# Mutating a minibinder against the PLAT domain of rat DENN domain-containing protein 5A

Target sequence: IPYHILIVPSKKLGGSMFTANPWICISGELGETQILQIPRNVLEMTFECQNLGKLTTVQIGHDNSGLYAKWLVEYVMVRNEITGHTYKFPCGRWLGKGMDDGSLERVLV

Starting binder: MELEAYNHTRYSFPRDILRFARRELRELERRSGRPLRATLVLDEVRIGGREYLAYTFRIYDDNRVIFRITLFLPIN

Predicted structure:
Amino acid sequence: IPYHILIVPSKKLGGSMFTANPWICISGELGETQILQIPRNVLEMTFECQNLGKLTTVQIGHDNSGLYAKWLVEYVMVRNEITGHTYKFPCGRWLGKGMDDGSLERVLV
Amino acid sequence: MELEAYNHTRYSFPRDILRFARRELRELERRSGRPLRATLVLDEVRIGGREYLAYTFRIYDDNRVIFRITLFLPIN
């Protein structure tokens, strides 16, 4: 099943200002993806994996590397390209030390 | 480890994309216990009226694709 993933960051930071290495994991009722290490500045991708069923959560984070390791993600969209089902996972929180709750990762529902 | 790159555009492969591809290939080779083959293809595509560079990464075990991802970067 190809899943289309769109990460929507706050427009305050461009990709070149974020120095850390992001990762994402998509979970559904039938299973979850491996943790996908994402290239910096890539916000849109299609990943093929096993059928996850009804999607339940998205976990997103980064490794706190570099000088600008603070990342504000508004939401993540995931679309099952076979069924056309589209899921929106709101975030609206900073991922970074000294930001919000200080977390580098967050589980989105 | 064998990564073949095919570029169908006038743009170059970004360092971060190449690093991603090599890391994923190395990790899968580690799990499988044997060398694997991979391809990375750069194309220009249009989706919803917007143009993107599309980086299609495939890892093969024998002749079967065991990992596939397409990464999109908007042009301009």

All structures and binding outcomes here are predicted rather than measured.

## Round 1: Gly67, Tyr68, Pro72

The binder takes glycine in place of Phe67, tyrosine in place of Arg68 and proline in place of Phe72, all on strand 4. Phe67 touches target Gln34, Leu36 and Phe47. Arg68 makes a salt bridge and a backbone hydrogen bond with target Glu48, while Phe72 covers target His4, Glu44 and Met45 and pairs with Glu44's backbone.

Predicted affinity decreases sharply, and no reliable pose emerges. Glycine and proline both suit strands poorly, so backbone pairing probably suffers.

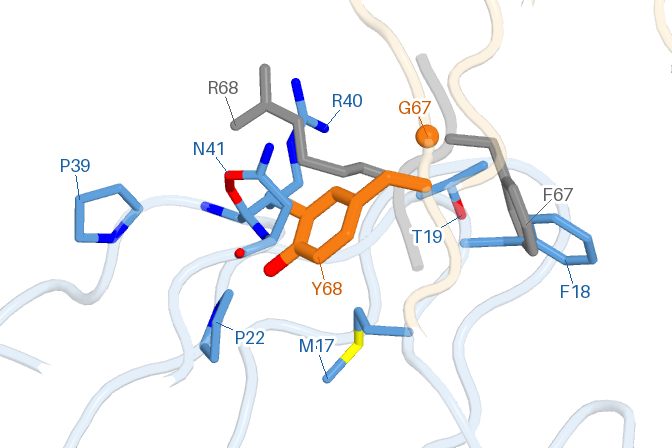
Tyr68 and Gly67 (orange), with the old binder's side chains overlaid (gray) and target residues including Phe18 and Pro39 (blue). Here and below, any dashes link polar atoms that lie close in one sampled model; some don't hold up in repeat predictions, and the text doesn't count them.

## Round 2: Leu23, Leu68, Asn72

Leucine goes in place of both Arg23, which meets target Gln37 from helix 1, and Arg68, partner of target Glu48. Asparagine replaces Phe72 beside target His4.

The variant is inferior by the score. Backbone pairing survives, but Leu23 loses contact, Leu68 cannot form the salt bridge, and Asn72 gives up target His4 and Met45. These side-chain losses likely explain the decline.

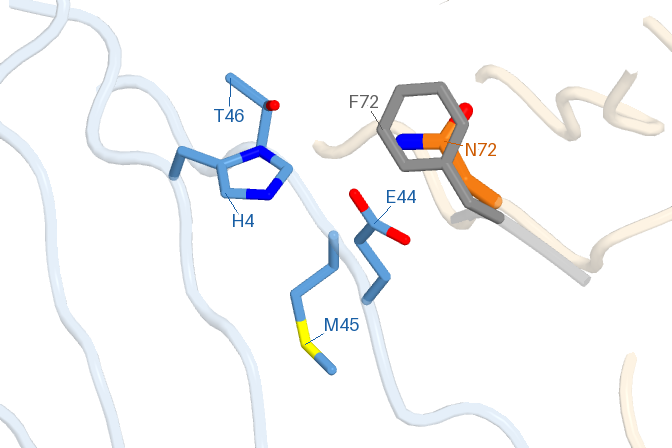
Asparagine in place of Phe72, with target His4, Glu44 and Met45.

## Round 3: Gln23, Lys69, Trp71

This round puts glutamine in place of Arg23 (against target Gln37), lysine in place of Ile69 (against target Phe47) and tryptophan in place of Leu71 (against target Pro39, Val42 and Met45).

It comes out far behind in the prediction, with uncertain docking. Charge or extra bulk may disrupt this hydrophobic patch.

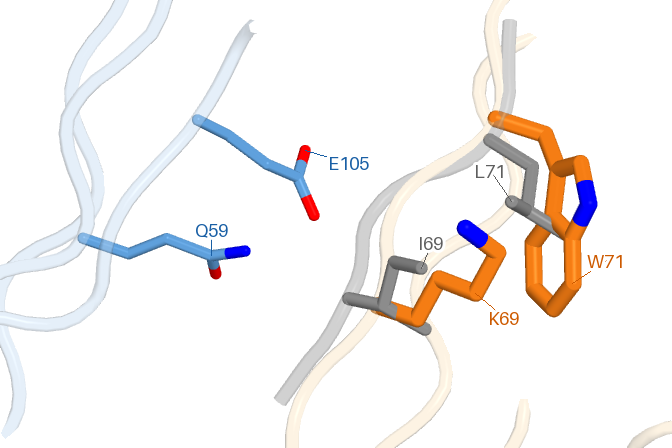
Lys69 and Trp71, old binder overlaid, with target Gln59 and Glu105.

## Round 4: Asp17, Met69, Gln70

Aspartate goes in place of Ile17 and methionine in place of Ile69, which touch target Pro39 and Phe47 respectively. Glutamine replaces Thr70, the backbone partner of target Thr46.

The design is far inferior by the score and cannot be placed reliably. A carboxylate against the target's nonpolar proline is one plausible cause.

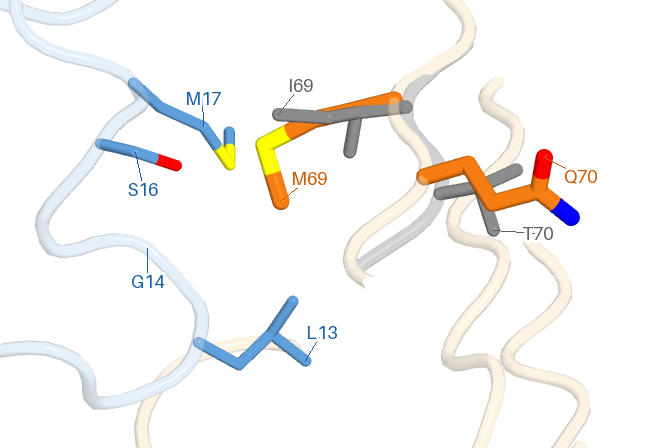
Met69 and Gln70, old binder overlaid, with target Leu13 and Met17.

## Round 5: Glu17, Asn68, Val72

The mutations are glutamate in place of Ile17 (on target Pro39), asparagine in place of Arg68 (bridging to target Glu48) and valine in place of Phe72 (over target Met45).

Predicted affinity decreases greatly, leaving no dependable pose. Charging a hydrophobic contact, removing a salt bridge and losing a ring could all contribute.

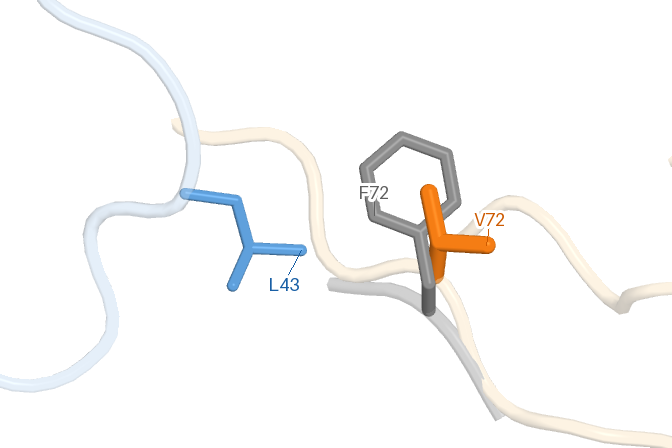
Val72, old binder overlaid, with target Leu43.

## Round 6: Lys68, Ser71, His72

Strand 4 gets lysine in place of Arg68, serine in place of Leu71 and histidine in place of Phe72. The old residues meet target Glu48, Val42 and His4 respectively.

The variant falls far behind in the prediction, and its placement is doubtful. Lysine preserves the charge, so suspicion falls on the more polar residues at 71 and 72.

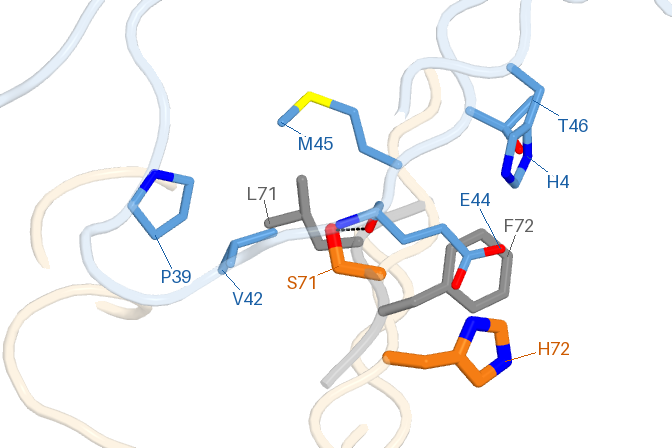
Ser71 and His72, with target His4, Pro39, Val42 and Met45.

## Round 7: Asp17, Met67, Ile72

Here aspartate is in place of Ile17 (on target Pro39), methionine in place of Phe67 (on target Leu36 and Phe47) and isoleucine in place of Phe72 (on target Met45).

By the score this is greatly inferior, with no convincing complex. Either the new charge or the missing rings could be responsible.

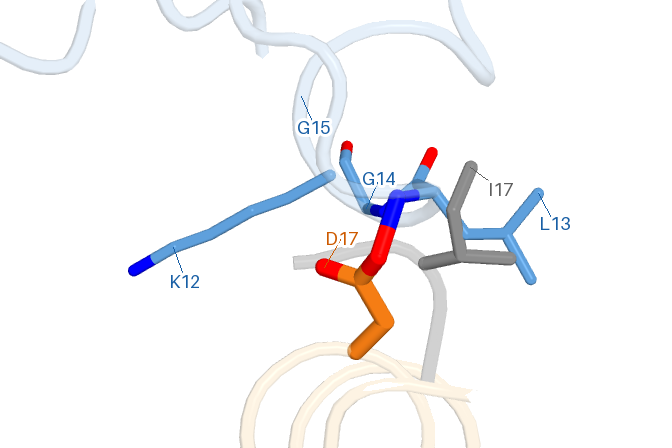
Asp17, old binder overlaid, with target Lys12 and Leu13.

## Round 8: Ile16, Asn70, Ser71

Isoleucine goes in place of Asp16, helix 1's salt bridge to target Arg40. Asparagine replaces Thr70 opposite target Thr46, and serine replaces Leu71 beside target Val42.

Predicted affinity decreases steeply and the pose is unresolved. Serine is probably too small and polar here, and the lost charge pair may add to the cost.

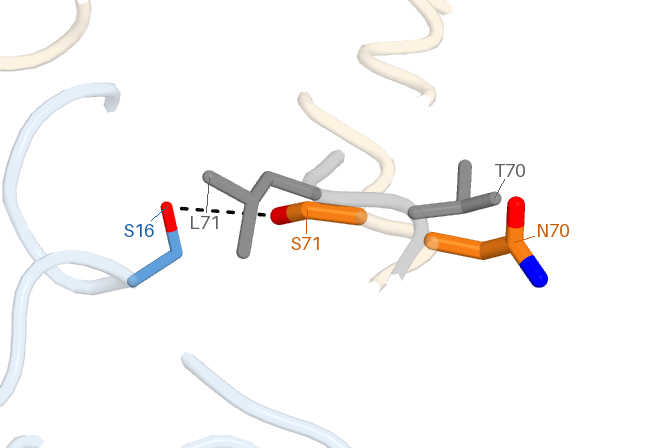
Ser71 and Asn70, old binder overlaid, with target Ser16.

## Round 9: Ile70, Arg71, Lys72

The stretch running along target Glu44 to Thr46 receives isoleucine in place of Thr70, arginine in place of Leu71 and lysine in place of Phe72.

The prediction puts it far behind, without trustworthy contacts. Charged side chains likely make poor cover for target Val42 and Met45.

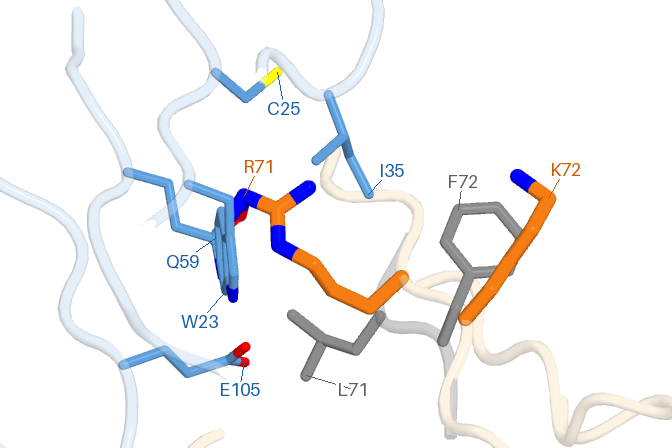
Arg71 and Lys72, old binder overlaid, with target Trp23, Gln59 and Glu105.

## Round 10: Gln70, Met71, Ile72

The same stretch, facing target Glu44 to Thr46, gets glutamine in place of Thr70, methionine in place of Leu71 and isoleucine in place of Phe72.

The result is far inferior by the score, and docking is uncertain. Positions 71 and 72 remain hydrophobic, suggesting that shape matters too, although Gln70 may share the blame.

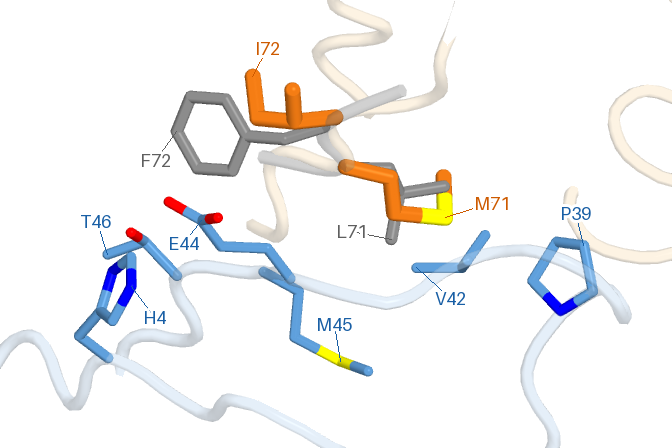
Ile72 and Met71, with target His4, Pro39, Val42 and Met45.

## Round 11: Trp16, Thr31, Lys72

Tryptophan goes in place of Asp16 (paired with target Arg40), threonine in place of Arg31 (grazing target Gln34) and lysine in place of Phe72 (on target Met45).

A large decrease in predicted affinity follows, with no credible pose. Losing both salt bridge and ring is a likely reason. The starting design remains the running best.

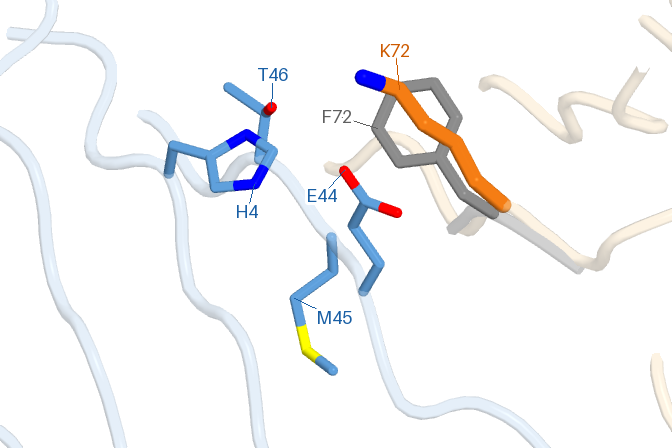
Lysine in place of Phe72, with target His4, Glu44 and Met45.

## Round 12: Trp20, Leu47, Tyr72

Helix 1 takes tryptophan in place of Phe20, which rests on target Gln37 and Pro39. Leucine replaces strand 2's Ile47, which has no stable contact, and tyrosine replaces Phe72 over target His4, Glu44 and Met45.

Predicted affinity increases, and all three mutations enter the running best. Trp20 hydrogen bonds to the backbone of target Gln37 and lies against Ile38 and Pro39. Tyr72 keeps the old ring's contacts, and Leu47 remains unengaged. The indole NH, a donor that phenylalanine lacks, offers a plausible explanation, though it is not tested alone.

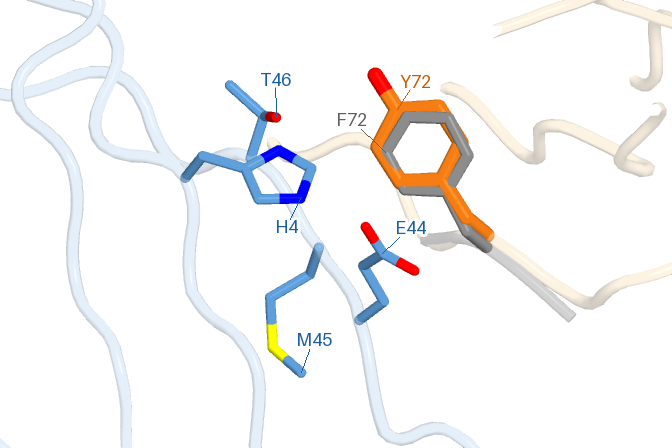
Tyrosine in place of Phe72, with target His4, Glu44 and Met45.

## Round 13: Phe20, Asn68, Leu70

Phenylalanine returns in place of Trp20, the donor to target Gln37. Asparagine replaces Arg68 opposite target Glu48, and leucine replaces Thr70 opposite target Thr46.

This comes out behind in the prediction. Backbone pairing holds, but Phe20 loses the hydrogen bond and target Ile38, while Asn68 trades the salt bridge for a neutral hydrogen bond. Either loss could matter.

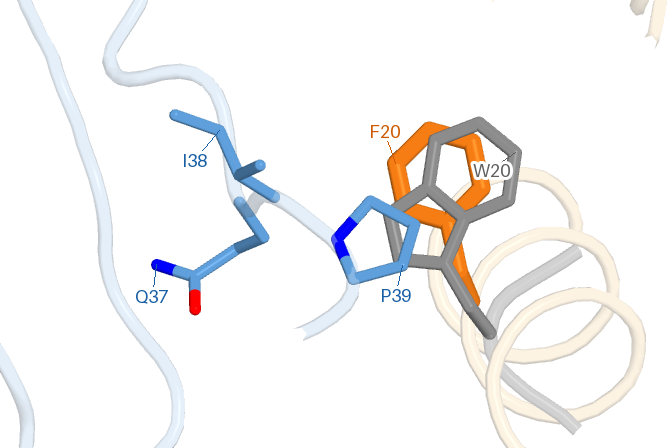
Phenylalanine in place of Trp20, with target Gln37, Ile38 and Pro39.

## Round 14: Phe20, His23, Tyr69

The binder gets phenylalanine in place of Trp20 (bonded to target Gln37), histidine in place of Arg23 (brushing target Asn21) and tyrosine in place of Ile69 (on target Met45 and Phe47).

Predicted affinity decreases. Tyr69 retains the packing and bonds to the backbone of target Gln37, but Trp20's bond disappears, as do Asp16's salt bridge and Phe67's contact with target Leu36. The new bond apparently cannot compensate.

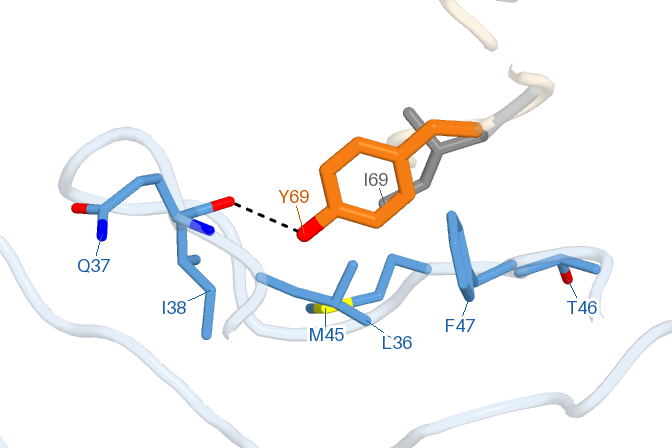
Tyrosine in place of Ile69, with target Gln37, Met45 and Phe47.

## Round 15: Glu16, Lys52, Lys68

Glutamate goes in place of Asp16, partner of target Arg40. Lysine replaces both strand 3's Tyr52, now only skimming target Glu44, and Arg68, partner of target Glu48.

The design is superior by the score and becomes the running best. Glu16 and Lys68 preserve their salt bridges, and Lys52 adds one to target Glu44. Binder Leu47 now reaches target His4, and Tyr72 hydrogen bonds to target Thr46. Better charge pairing probably contributes.

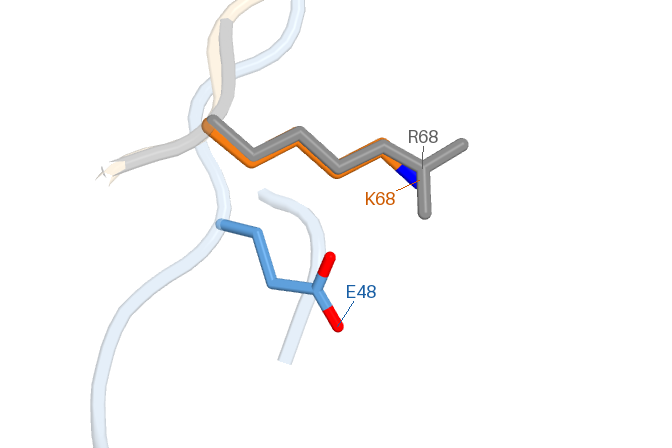
Lysine in place of Arg68, with target Glu48.

## Round 16: Ile6, Gln24, Arg27

The mutations are isoleucine in place of Tyr6 on strand 1 and, on helix 1, glutamine in place of Glu24 and arginine in place of Glu27. Only Glu24 has a steady partner, target Gln37.

Predicted affinity increases slightly, and all three carry forward. Gln24 keeps that contact, Arg27 grazes target Gln34, Ile35 and Gln37, and Ile6 stays unengaged. Binder Glu16 gains packing and a hydrogen bond to target Arg40's backbone, while Leu47 leaves target His4. The helix may sit a little more snugly.

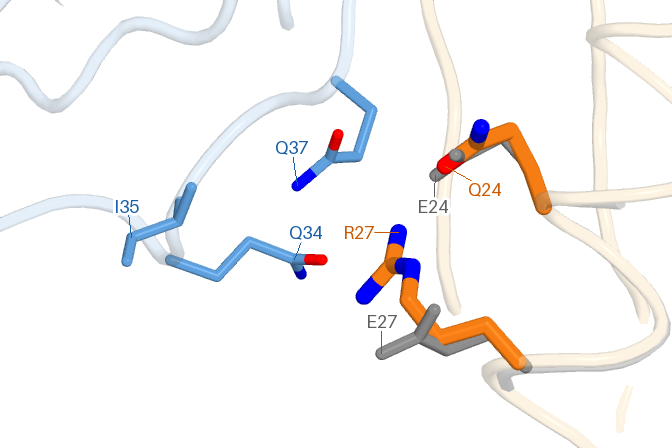
Gln24 and Arg27, with target Gln34, Ile35 and Gln37.

## Round 17: Arg8, Lys27, Gly63

Two loop positions without stable contacts get arginine in place of His8 and glycine in place of Asn63. Lysine replaces Arg27 at the fringe of target Gln37.

Predicted affinity is essentially unchanged, so the running best stands. Lys27 hydrogen bonds to target Gln37, but Glu16 loses its bond to the target backbone, perhaps an even trade.

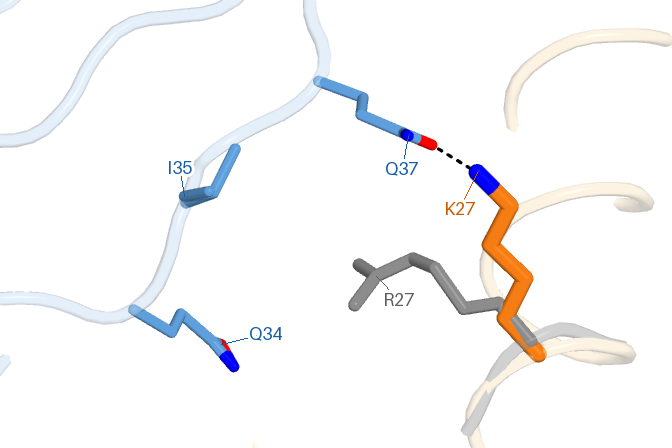
Lysine in place of Arg27, with target Gln34, Ile35 and Gln37.

## Round 18: Leu24, His68, Lys71

Leucine goes in place of Gln24 (on target Gln37), histidine in place of Lys68 (bridging to target Glu48) and lysine in place of Leu71 (on target Pro39 and Val42).

The variant lands far behind in the prediction, with no reliable placement. Burying a charge at 71 is a likely cause, and mostly neutral histidine is a poor salt bridge partner.

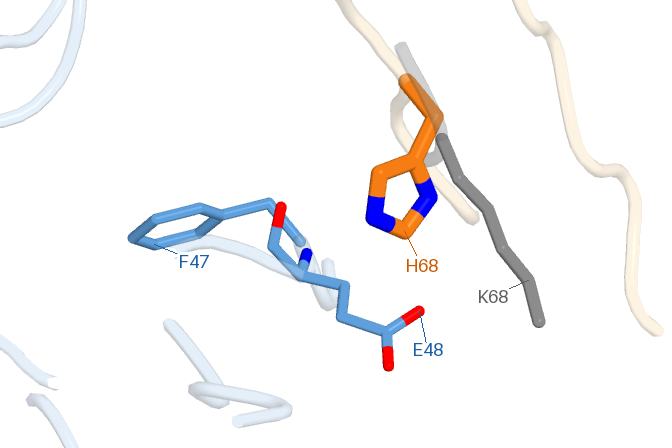
Histidine in place of Lys68, with target Phe47 and Glu48.

## Round 19: Met28, Phe69, Phe72

Methionine goes in place of helix 1's Leu28 (just reaching target Gln34). Phenylalanine replaces both Ile69 (on target Met45 and Phe47) and Tyr72 (hydrogen bonded to target Thr46).

The prediction comes out about level, and the mutations are not kept. Phe69 adds target Leu36 and Thr46, but Phe67 loses Leu36 and Glu16 retains only its salt bridge. Phe72 packs as before without the hydroxyl's bond. Gains and losses seem to cancel.

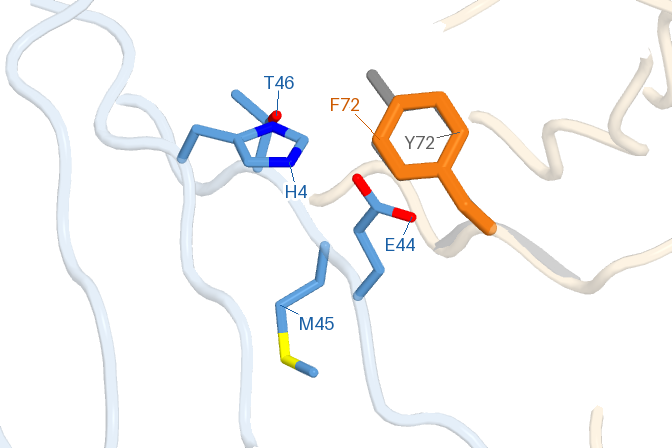
Phenylalanine in place of Tyr72, with target His4, Met45 and Thr46.

## The overall best design

The round 16 design comes out far ahead of the start in the prediction, with a confidently modelled interface. It carries Ile6, Glu16, Trp20, Gln24, Arg27, Leu47, Lys52, Lys68 and Tyr72.

Final binder: MELEAINHTRYSFPREILRWARRQLRRLERRSGRPLRATLVLDEVRLGGREKLAYTFRIYDDNRVIFKITLYLPIN

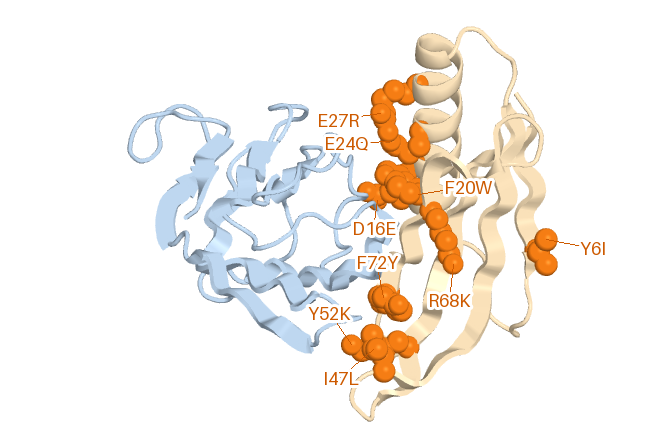
The final complex, with the target pale blue, the binder pale orange and mutated side chains as orange spheres.

## What this target wants from a binder

The predictions favor a strand whose positions 68, 70 and 72 pair with the backbone of target Glu48, Thr46 and Glu44. Binder Phe67, Ile69, Leu71 and Leu73 cover the hydrophobic surface formed by target Leu36, Pro39, Val42, Met45 and Phe47. Position 72 does best as tyrosine or phenylalanine, and 69 appears to tolerate phenylalanine.

On the helix, they favor tryptophan at 20, which combines packing with a hydrogen bond to target Gln37. Charges should complement the target, with an acid at 16 for its Arg40 and bases at 52 and 68 for its Glu44 and Glu48.

Because mutations came in groups, individual effects are inferred. Still, the predictions argue against replacing Leu71, putting charge at 17, 69 or 72, removing the positive charge at 68, or introducing glycine or proline into the pairing strand.